# Fitting a nanobody to the strands of a ribonuclease 3 domain

A leucine on a β-strand of the target offered the starting nanobody both a nonpolar surface to pack against and a backbone to pair with. That target was the double-stranded RNA-binding domain (DRBM) of ribonuclease 3 from Carboxydothermus hydrogenoformans. All structures and outcomes here were computed, and none was checked by experiment.

Target sequence: DEKTTLQELLQKEKNNVLRYEILLEEGPPHQKIFTAGVIINDKLIATGRGKSKKEAEQEAAKKALELLKN

Starting nanobody: QVQLVESGGGSVQAGGSLRLSCAASGYTSSISTMGWFRQAPGKEREGVAALQRTARLTYYADSVKGRFTVSLDNAKNTVYLQMNSLKPEDTALYYCAARTKVLKVSVDASAYDYWGQGTQVTVSA

Computed backbone of the complex, before any changes:
């Protein structure tokens, strides 16, 4: 998945610290939408949204991978 | 040290529009989130809208979605709240608040480090 792919890509490079953070939760408790951020070396790189924390994190990782290809 | 100054409040009839401004000064580079709160007489202060500057994430309370828009002018360190289709229940003292360094967006007033003095919005039927 995208989180695993991002982790493996960054492990090939020196001095990278990867983490995810849930930046925003919206909606009623049983219909929440989450926004997650990918943070690399304390810098927010990309965000993603999803109906679960895992889904949001995977979307954020996907967007981070797209940015790193360029 | 951050200072926040609100402006743009006033009286309008229901259905009208107002635009609030919040100018930030001081150590503004530390600000991660700008938020708008309001307090009506006899009620607790509530979060209305917030903008996280880094990712430009926006949050709106359900009661204002579709009617209010928060935006940011980074060059002026000023956040705006455009309020359309105003209702009498929007009447309140509106506060600008700032949160430093933390990327997570919060709707709790206790999470905000700096506060303006407030600007009154009054909506008559």
């Amino acid at each position: 998945d995208e989180k695993t792919t991002l982790q493996e890509l960054l492990q090939k490079e020196k001095n990278n610290v990867l983490r995810y953070e849930i930046l925003l939760e919206e909606g009623p408790p049983h219909q929440k939408i989450f926004t997650a951020g990918v943070i690399i070396n304390d810098k927010l790189i990309a965000t993603g949204r999803g109906k679960s924390k895992k889904e949001a994190e995977q979307e954020a990782a996907k967007k981070a991978l797209e940015l790193l290809k360029n | 040290q951050v200072q926040l100054v609100e402006s743009g409040g006033g009286s309008v009839q229901a259905g009208g529009s107002l635009r609030l401004s919040c100018a930030a000064s001081g150590y503004t580079s530390s600000i991660s989130t700008m938020g708008w709160f309001r307090q009506a007489p006899g009620k607790e202060r509530e979060g209305v809208a917030a903008l996280q500057r880094t990712a430009r994430l926006t949050y709106y309370a359900d009661s204002v979605k579709g009617r209010f828009t928060v935006s940011l002018d980074n060059a002026k360190n000023t956040v705006y709240l455009q309020m359309n289709s105003l209702k009498p229940e929007d009447t309140a003292l509106y506060y600008c608040a700032a949160r430093t360094k933390v990327l997570k967006v919060s709707v709790d007033a206790s999470a905000y480090d700096y506060w303006g003095q407030g600007t009154q919005v009054t909506v008559s039927a």

Numbering runs sequentially along each chain and follows no antibody scheme. The leucine, target L23, shared a backbone hydrogen bond with V105 in the binder's CDR3 loop and also touched binder L57 and K104. Binder Y59 and V105 rested on target L24, while binder T54, L57 and L103 met target L44, T35 and I39, respectively. Every swap was made in the binder, on the best design so far, called the current lead.

## CDR2 and target L23, L24 and T35

The first variant combined L57G and Y59W in CDR2, where the leucine had lain against target L23 and T35 and the tyrosine against target L24. Computed binding went down, and the starting design stayed. No reliable pose emerged; lost nonpolar packing or the bulkier ring could have been responsible.

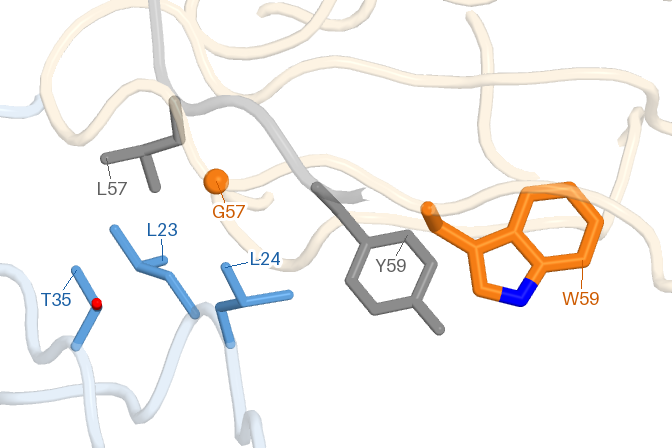
L57G and Y59W near target L23, L24 and T35, with old side chains gray, new ones orange and target residues blue. These views use one predicted model apiece and draw its polar contacts as dashes; a bond that most other predictions lack is treated as absent in the text.

## CDR3 along the target strands

V102I replaced a valine that had no steady partner on the target. The modelled interaction got stronger, making this variant the current lead. I102 nestled against target I39, K43 and L44 and made a backbone hydrogen bond to target R19. Binder K104 gained a salt bridge to target E25, while binder L103 and V105 lost their packing against target I39 and L24, respectively. The extra methyl group probably helped seat the loop on this largely nonpolar patch.

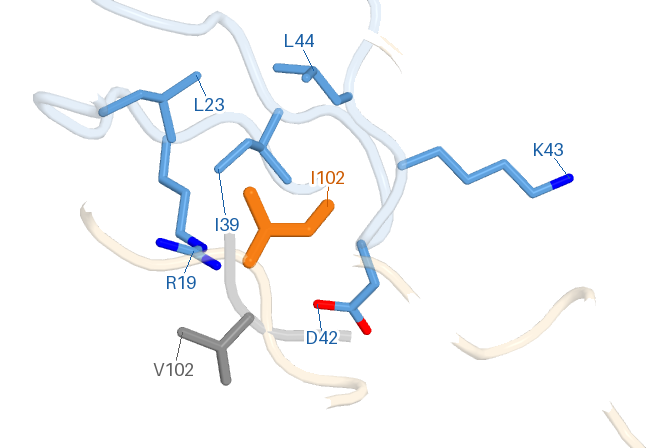
V102I among target R19, I39, K43 and L44.

A55Y, L57I, I102L and L103P came together, altering two packing residues, L57 and I102, and two that only grazed the target. Computed binding fell sharply. With no dependable pose, the loss could not be traced to any one swap.

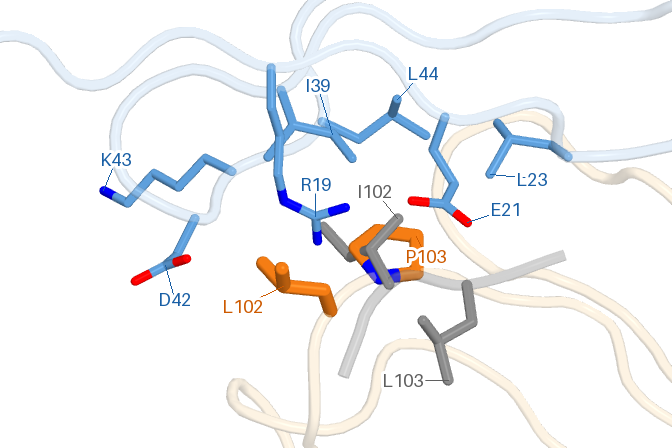
I102L and L103P near target R19, E21, L23 and I39.

Another variant carried L57T, T58L, I102K and K104R. Besides the same two packing residues, it replaced a threonine that brushed target L24 and the lysine paired with target E25. The modelled interaction became far weaker, and the binder could not be placed with confidence. Polar side chains at 57 and 102 may have suited their nonpolar partners poorly.

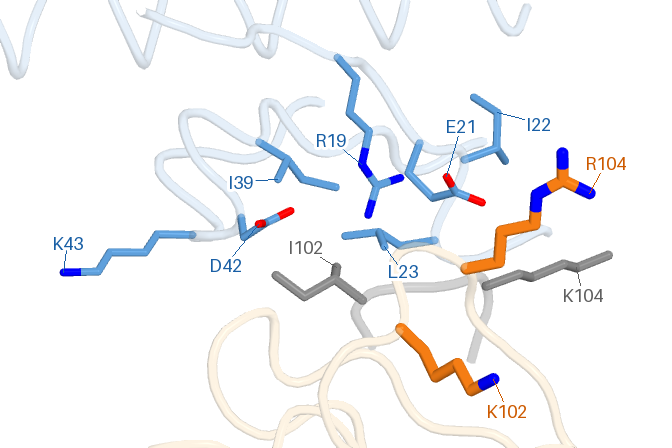
K104R and I102K near target E21, L23, I39 and K43.

L103G and K104P removed a leucine that skimmed target E21 and L23, along with the lysine lying against target L23 and E25. Computed binding went up, and both swaps were kept. P104 now leaned on target E21, and binder V105 gained packing against target L23, although the salt bridge was gone. Flexible glycine beside rigid proline may have let the loop follow the strand more closely.

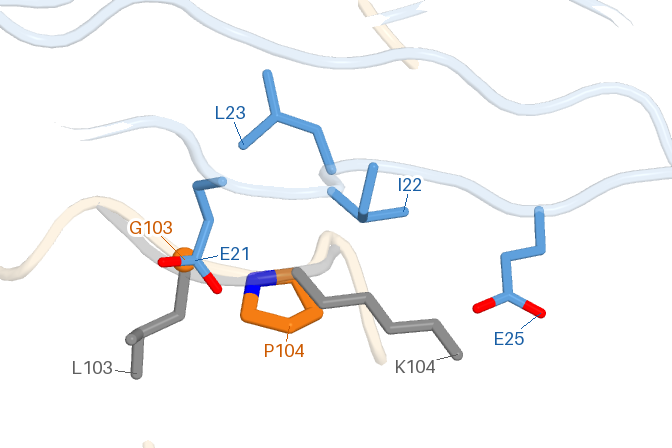
K104P and L103G beside target E21, L23 and E25.

I102L was then tried alone, at the residue touching target R19, I39, K43 and L44. The result was a far weaker modelled interaction, without a trustworthy pose. Leucine matches isoleucine in size but branches one carbon farther from the backbone, so shape appeared to matter here.

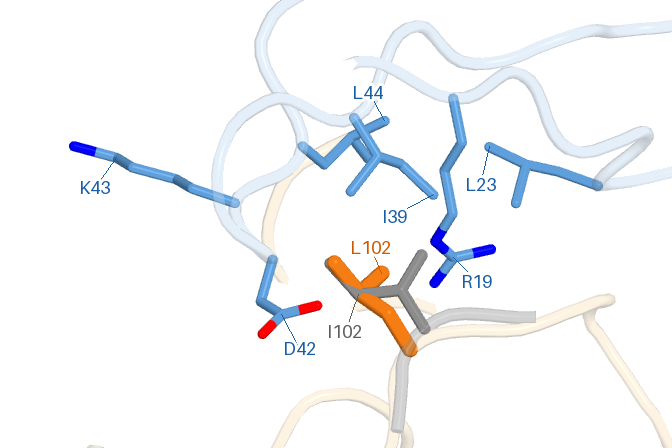
I102L among target R19, I39, K43 and L44.

T58S, Y59M, I102L and P104Y changed that isoleucine, the proline on target E21 and two CDR2 residues that by then made little or no contact. Computed binding dropped steeply. Y104 spread across target I22 through E25, while L102 kept target I39 and L44 but lost K43 and the hydrogen bond to R19. The tyrosine's wider contact apparently could not make up for a differently seated loop.

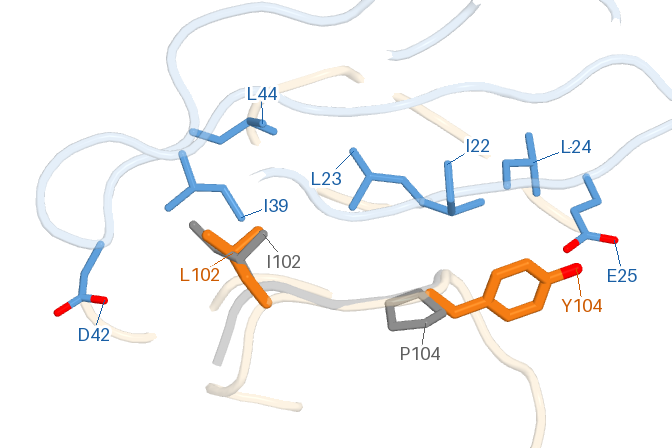
I102L and P104Y with target I22 through E25, I39 and L44.

T54V, L57N, I102R and G103M replaced the threonine on target L44, the packing residues at 57 and 102, and the glycine near target E21. The modelled interaction weakened greatly, leaving no credible pose. Arginine may have been unwelcome near target R19 and K43, though its effect was not isolated.

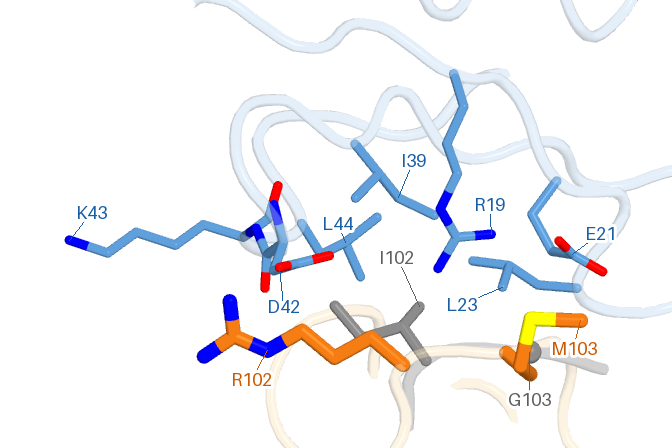
I102R and G103M near target R19, E21, I39 and K43.

G103S gave a small side chain to a residue only lightly touching target E21 and L23. Computed binding went down a long way. Serine kept those light contacts, but binder V105 lost its packing against target L23. Since leucine had been tolerated at 103 before P104 arrived, the need for glycine probably reflected the backbone shape next to the proline.

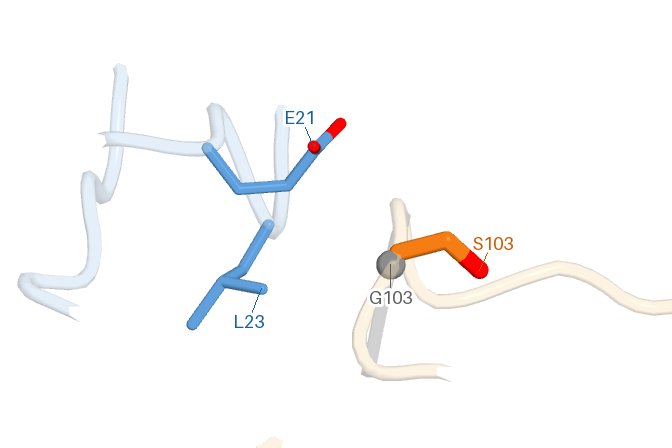
G103S beside target E21 and L23.

## Both loops around target L44

T54G, A55Y, I102Y and P104R altered three residues on or near target L44, plus the proline against target E21. A large fall in computed binding followed, and the pose was uncertain. The two rings may have crowded the site, or the loop may have lost its shape without proline.

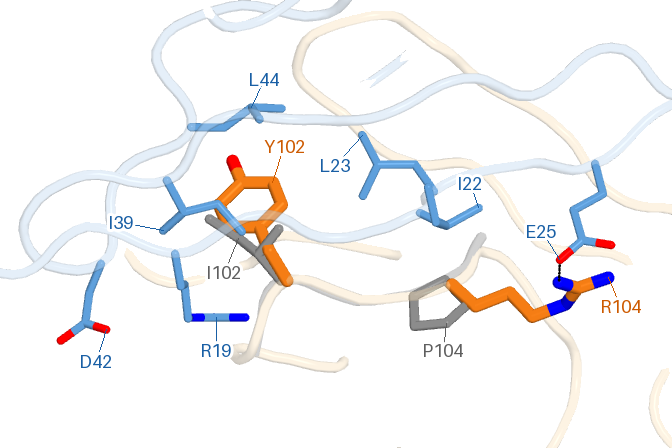
I102Y and P104R near target R19, E25, I39 and L44.

T54D, I102V, V107T and D108N changed two residues resting on target L44 and two with no steady contact. Computed binding stayed about level, so the current lead was retained. D54 only brushed target L44, while V102 held target I39 and L44 and the backbone hydrogen bond to R19. Valine branches at the β-carbon as isoleucine does, which may explain its tolerance. In this setting, the extra methyl group seemed dispensable.

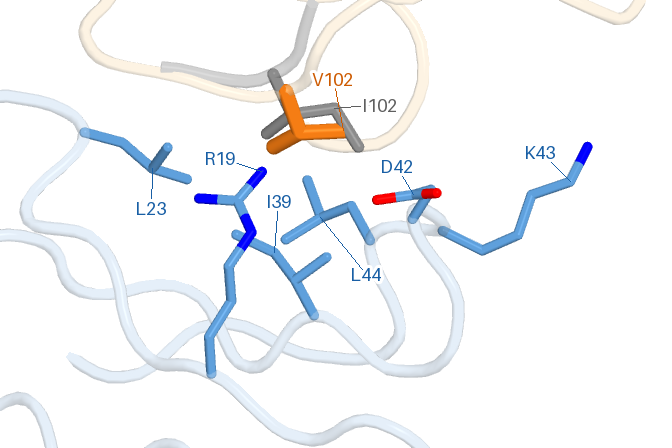
I102V among target R19, I39, K43 and L44.

The next variant joined T54I, A55W and L57I, whose original residues faced target L44, T47, L23 and T35, with G103E near target E21. The modelled interaction was much weaker and yielded no reliable pose. Losing glycine fitted the earlier serine result, but added bulk in CDR2 could also have contributed.

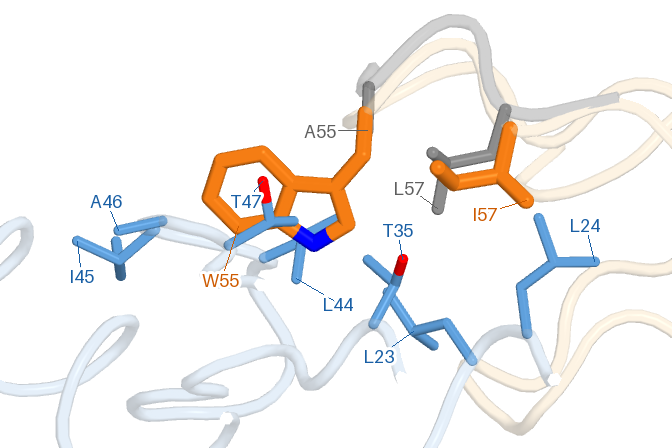
A55W and L57I near target L23, T35, L44 and T47.

## Target R19, E21 and the rim of the interface

S32A, R53L, K101Y and A109Q all replaced residues lacking steady target contacts. Computed binding rose, and all four entered the current lead. Only Y101 gained a partner, lying against target R19 and hydrogen bonding to it. Tyrosine suits arginine's flat, charged group, which lysine would tend to repel. That was a plausible source of the gain, although no variant tested it alone.

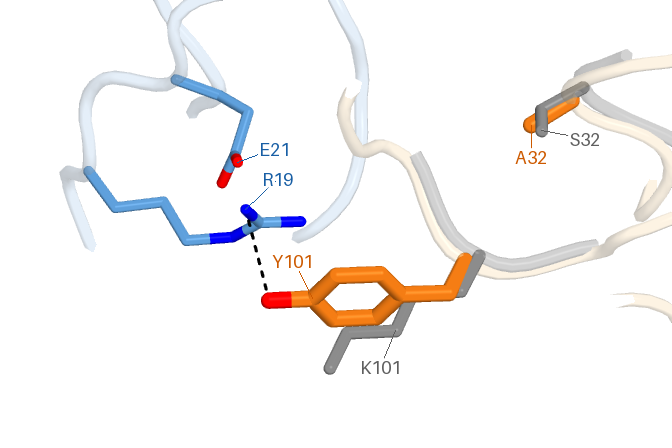
K101Y and S32A, with target R19 and E21.

T54D and G103K changed the threonine against target L44 and the glycine grazing target E21 and L23. The modelled interaction got far weaker, with no settled pose. T54D had appeared in a variant that held level, so suspicion fell mainly on the loss of glycine.

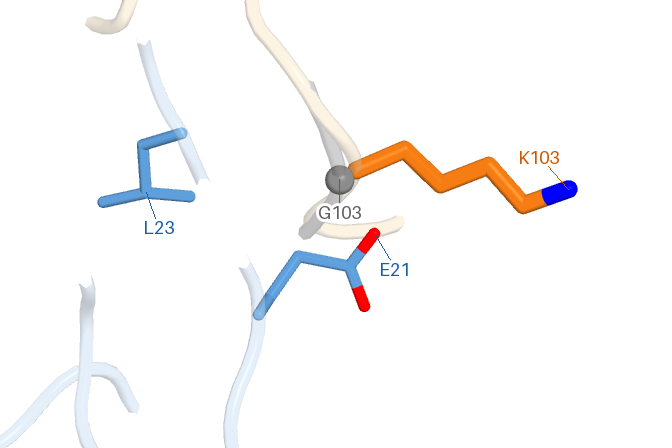
G103K beside target E21 and L23.

I102Q and G103T replaced the isoleucine on target I39, K43 and L44 and its glycine neighbour. Computed binding plunged, and no convincing pose remained. Glutamine likely matched the nonpolar patch poorly, while threonine may have restricted the backbone.

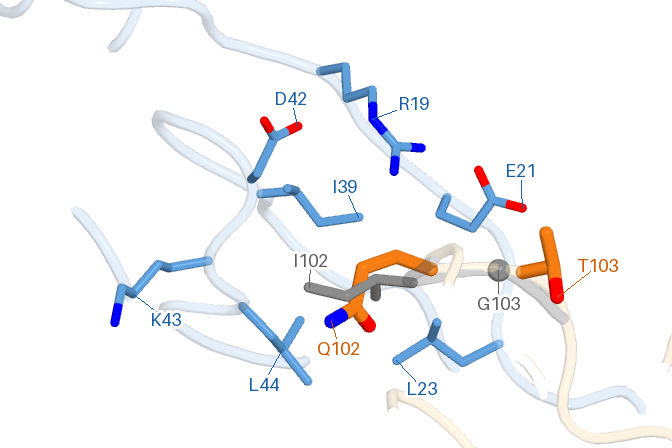
I102Q and G103T near target R19, E21, I39 and L44.

S29D, T58E, S106N and A111V involved peripheral residues, of which only T58 even brushed the target, at L24. The modelled interaction strengthened, and this variant became the current lead. None of the new side chains gained a contact, though binder Y59 once more rested on target L24. The contacts did not reveal which swap helped.

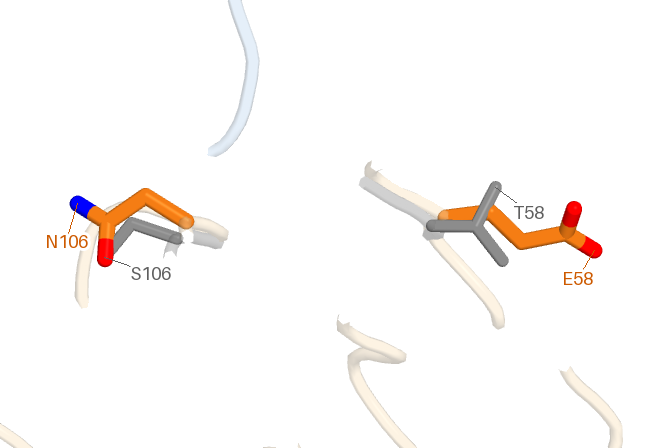
T58E and S106N, with no target residue close enough to be drawn.

## The CDR2 contacts and binder Y101

L57Y, Y59H, Y101G and I102D altered the CDR2 residues on target L23, T35 and L24 and the CDR3 pair on target R19 and the I39 patch. Computed binding went down heavily. No pose could be trusted, perhaps because both loops lost established packing at once.

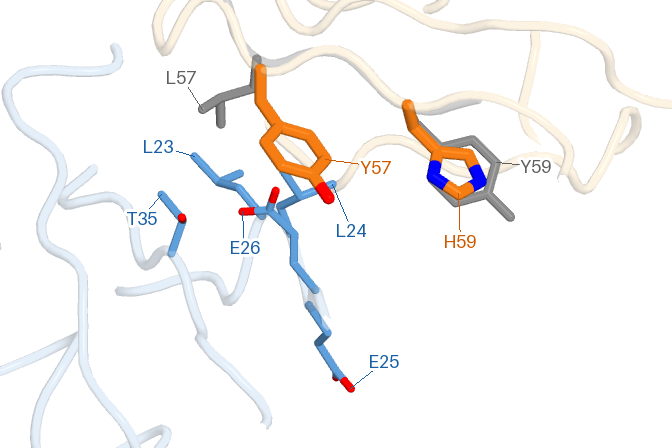
L57Y and Y59H near target L23, L24 and T35.

Q52H, T54K, L57F and Y101F replaced two residues on or near target L44, the leucine on target L23 and T35, and the tyrosine on target R19. The modelled interaction came out far weaker, with the binder's placement unresolved. Phenylalanine lacks tyrosine's hydroxyl, but new charge and bulk in CDR2 were equally possible causes.

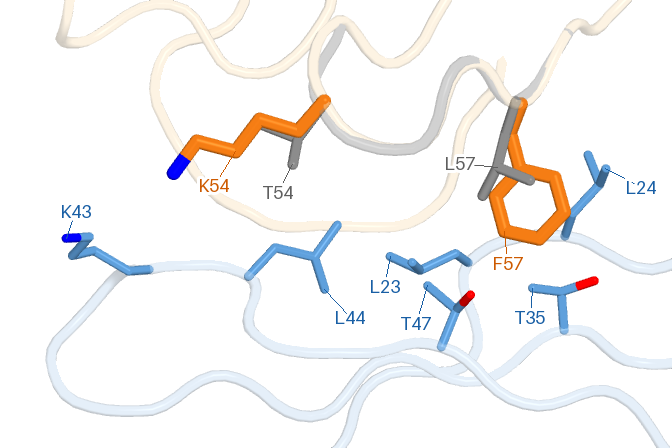
L57F and T54K near target L23, T35, K43 and L44.

## The whole interface

The best design overall carried S29D, S32A, R53L, T58E, K101Y, V102I, L103G, K104P, S106N, A109Q and A111V. Its computed binding stood far above that of the starting nanobody, and its interface was predicted with confidence.

Final nanobody: QVQLVESGGGSVQAGGSLRLSCAASGYTDSIATMGWFRQAPGKEREGVAALQLTARLEYYADSVKGRFTVSLDNAKNTVYLQMNSLKPEDTALYYCAARTYIGPVNVDQSVYDYWGQGTQVTVSA

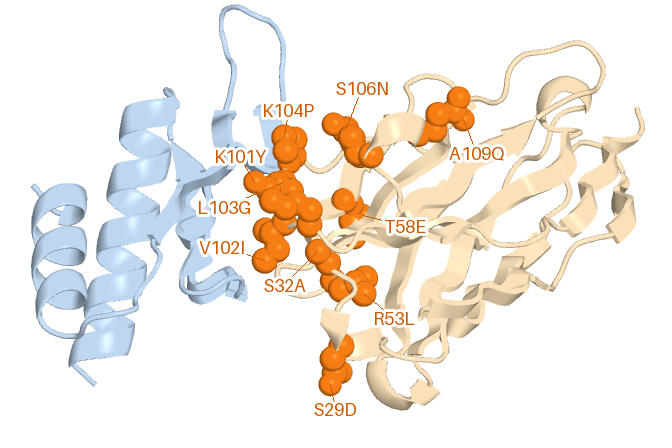
The final complex, with the target pale blue, the binder pale orange and side chains that differ from the start as orange spheres.

The predictions favor a binder whose CDR3 follows the target strands closely. Binder position 102 calls for a nonpolar, β-branched side chain against target I39 and L44, with a backbone hydrogen bond to target R19. Isoleucine was preferred and valine tolerated. Around it, the favored loop has tyrosine at 101 for target R19, glycine and proline at 103 and 104 over target E21, and V105 pairing its backbone with target L23. In CDR2, the best model kept T54 on target L44, L57 on target L23 and T35, and Y59 on target L24, although none of these was varied alone.

The predictions argue against leucine at 102 and against replacing the glycine beside P104. Charged, polar or aromatic residues at 102, and all replacements of L57, appeared only in combinations whose computed binding went down. The salt bridge to target E25 could be given up, suggesting that loop shape and close nonpolar fit counted for more in these models.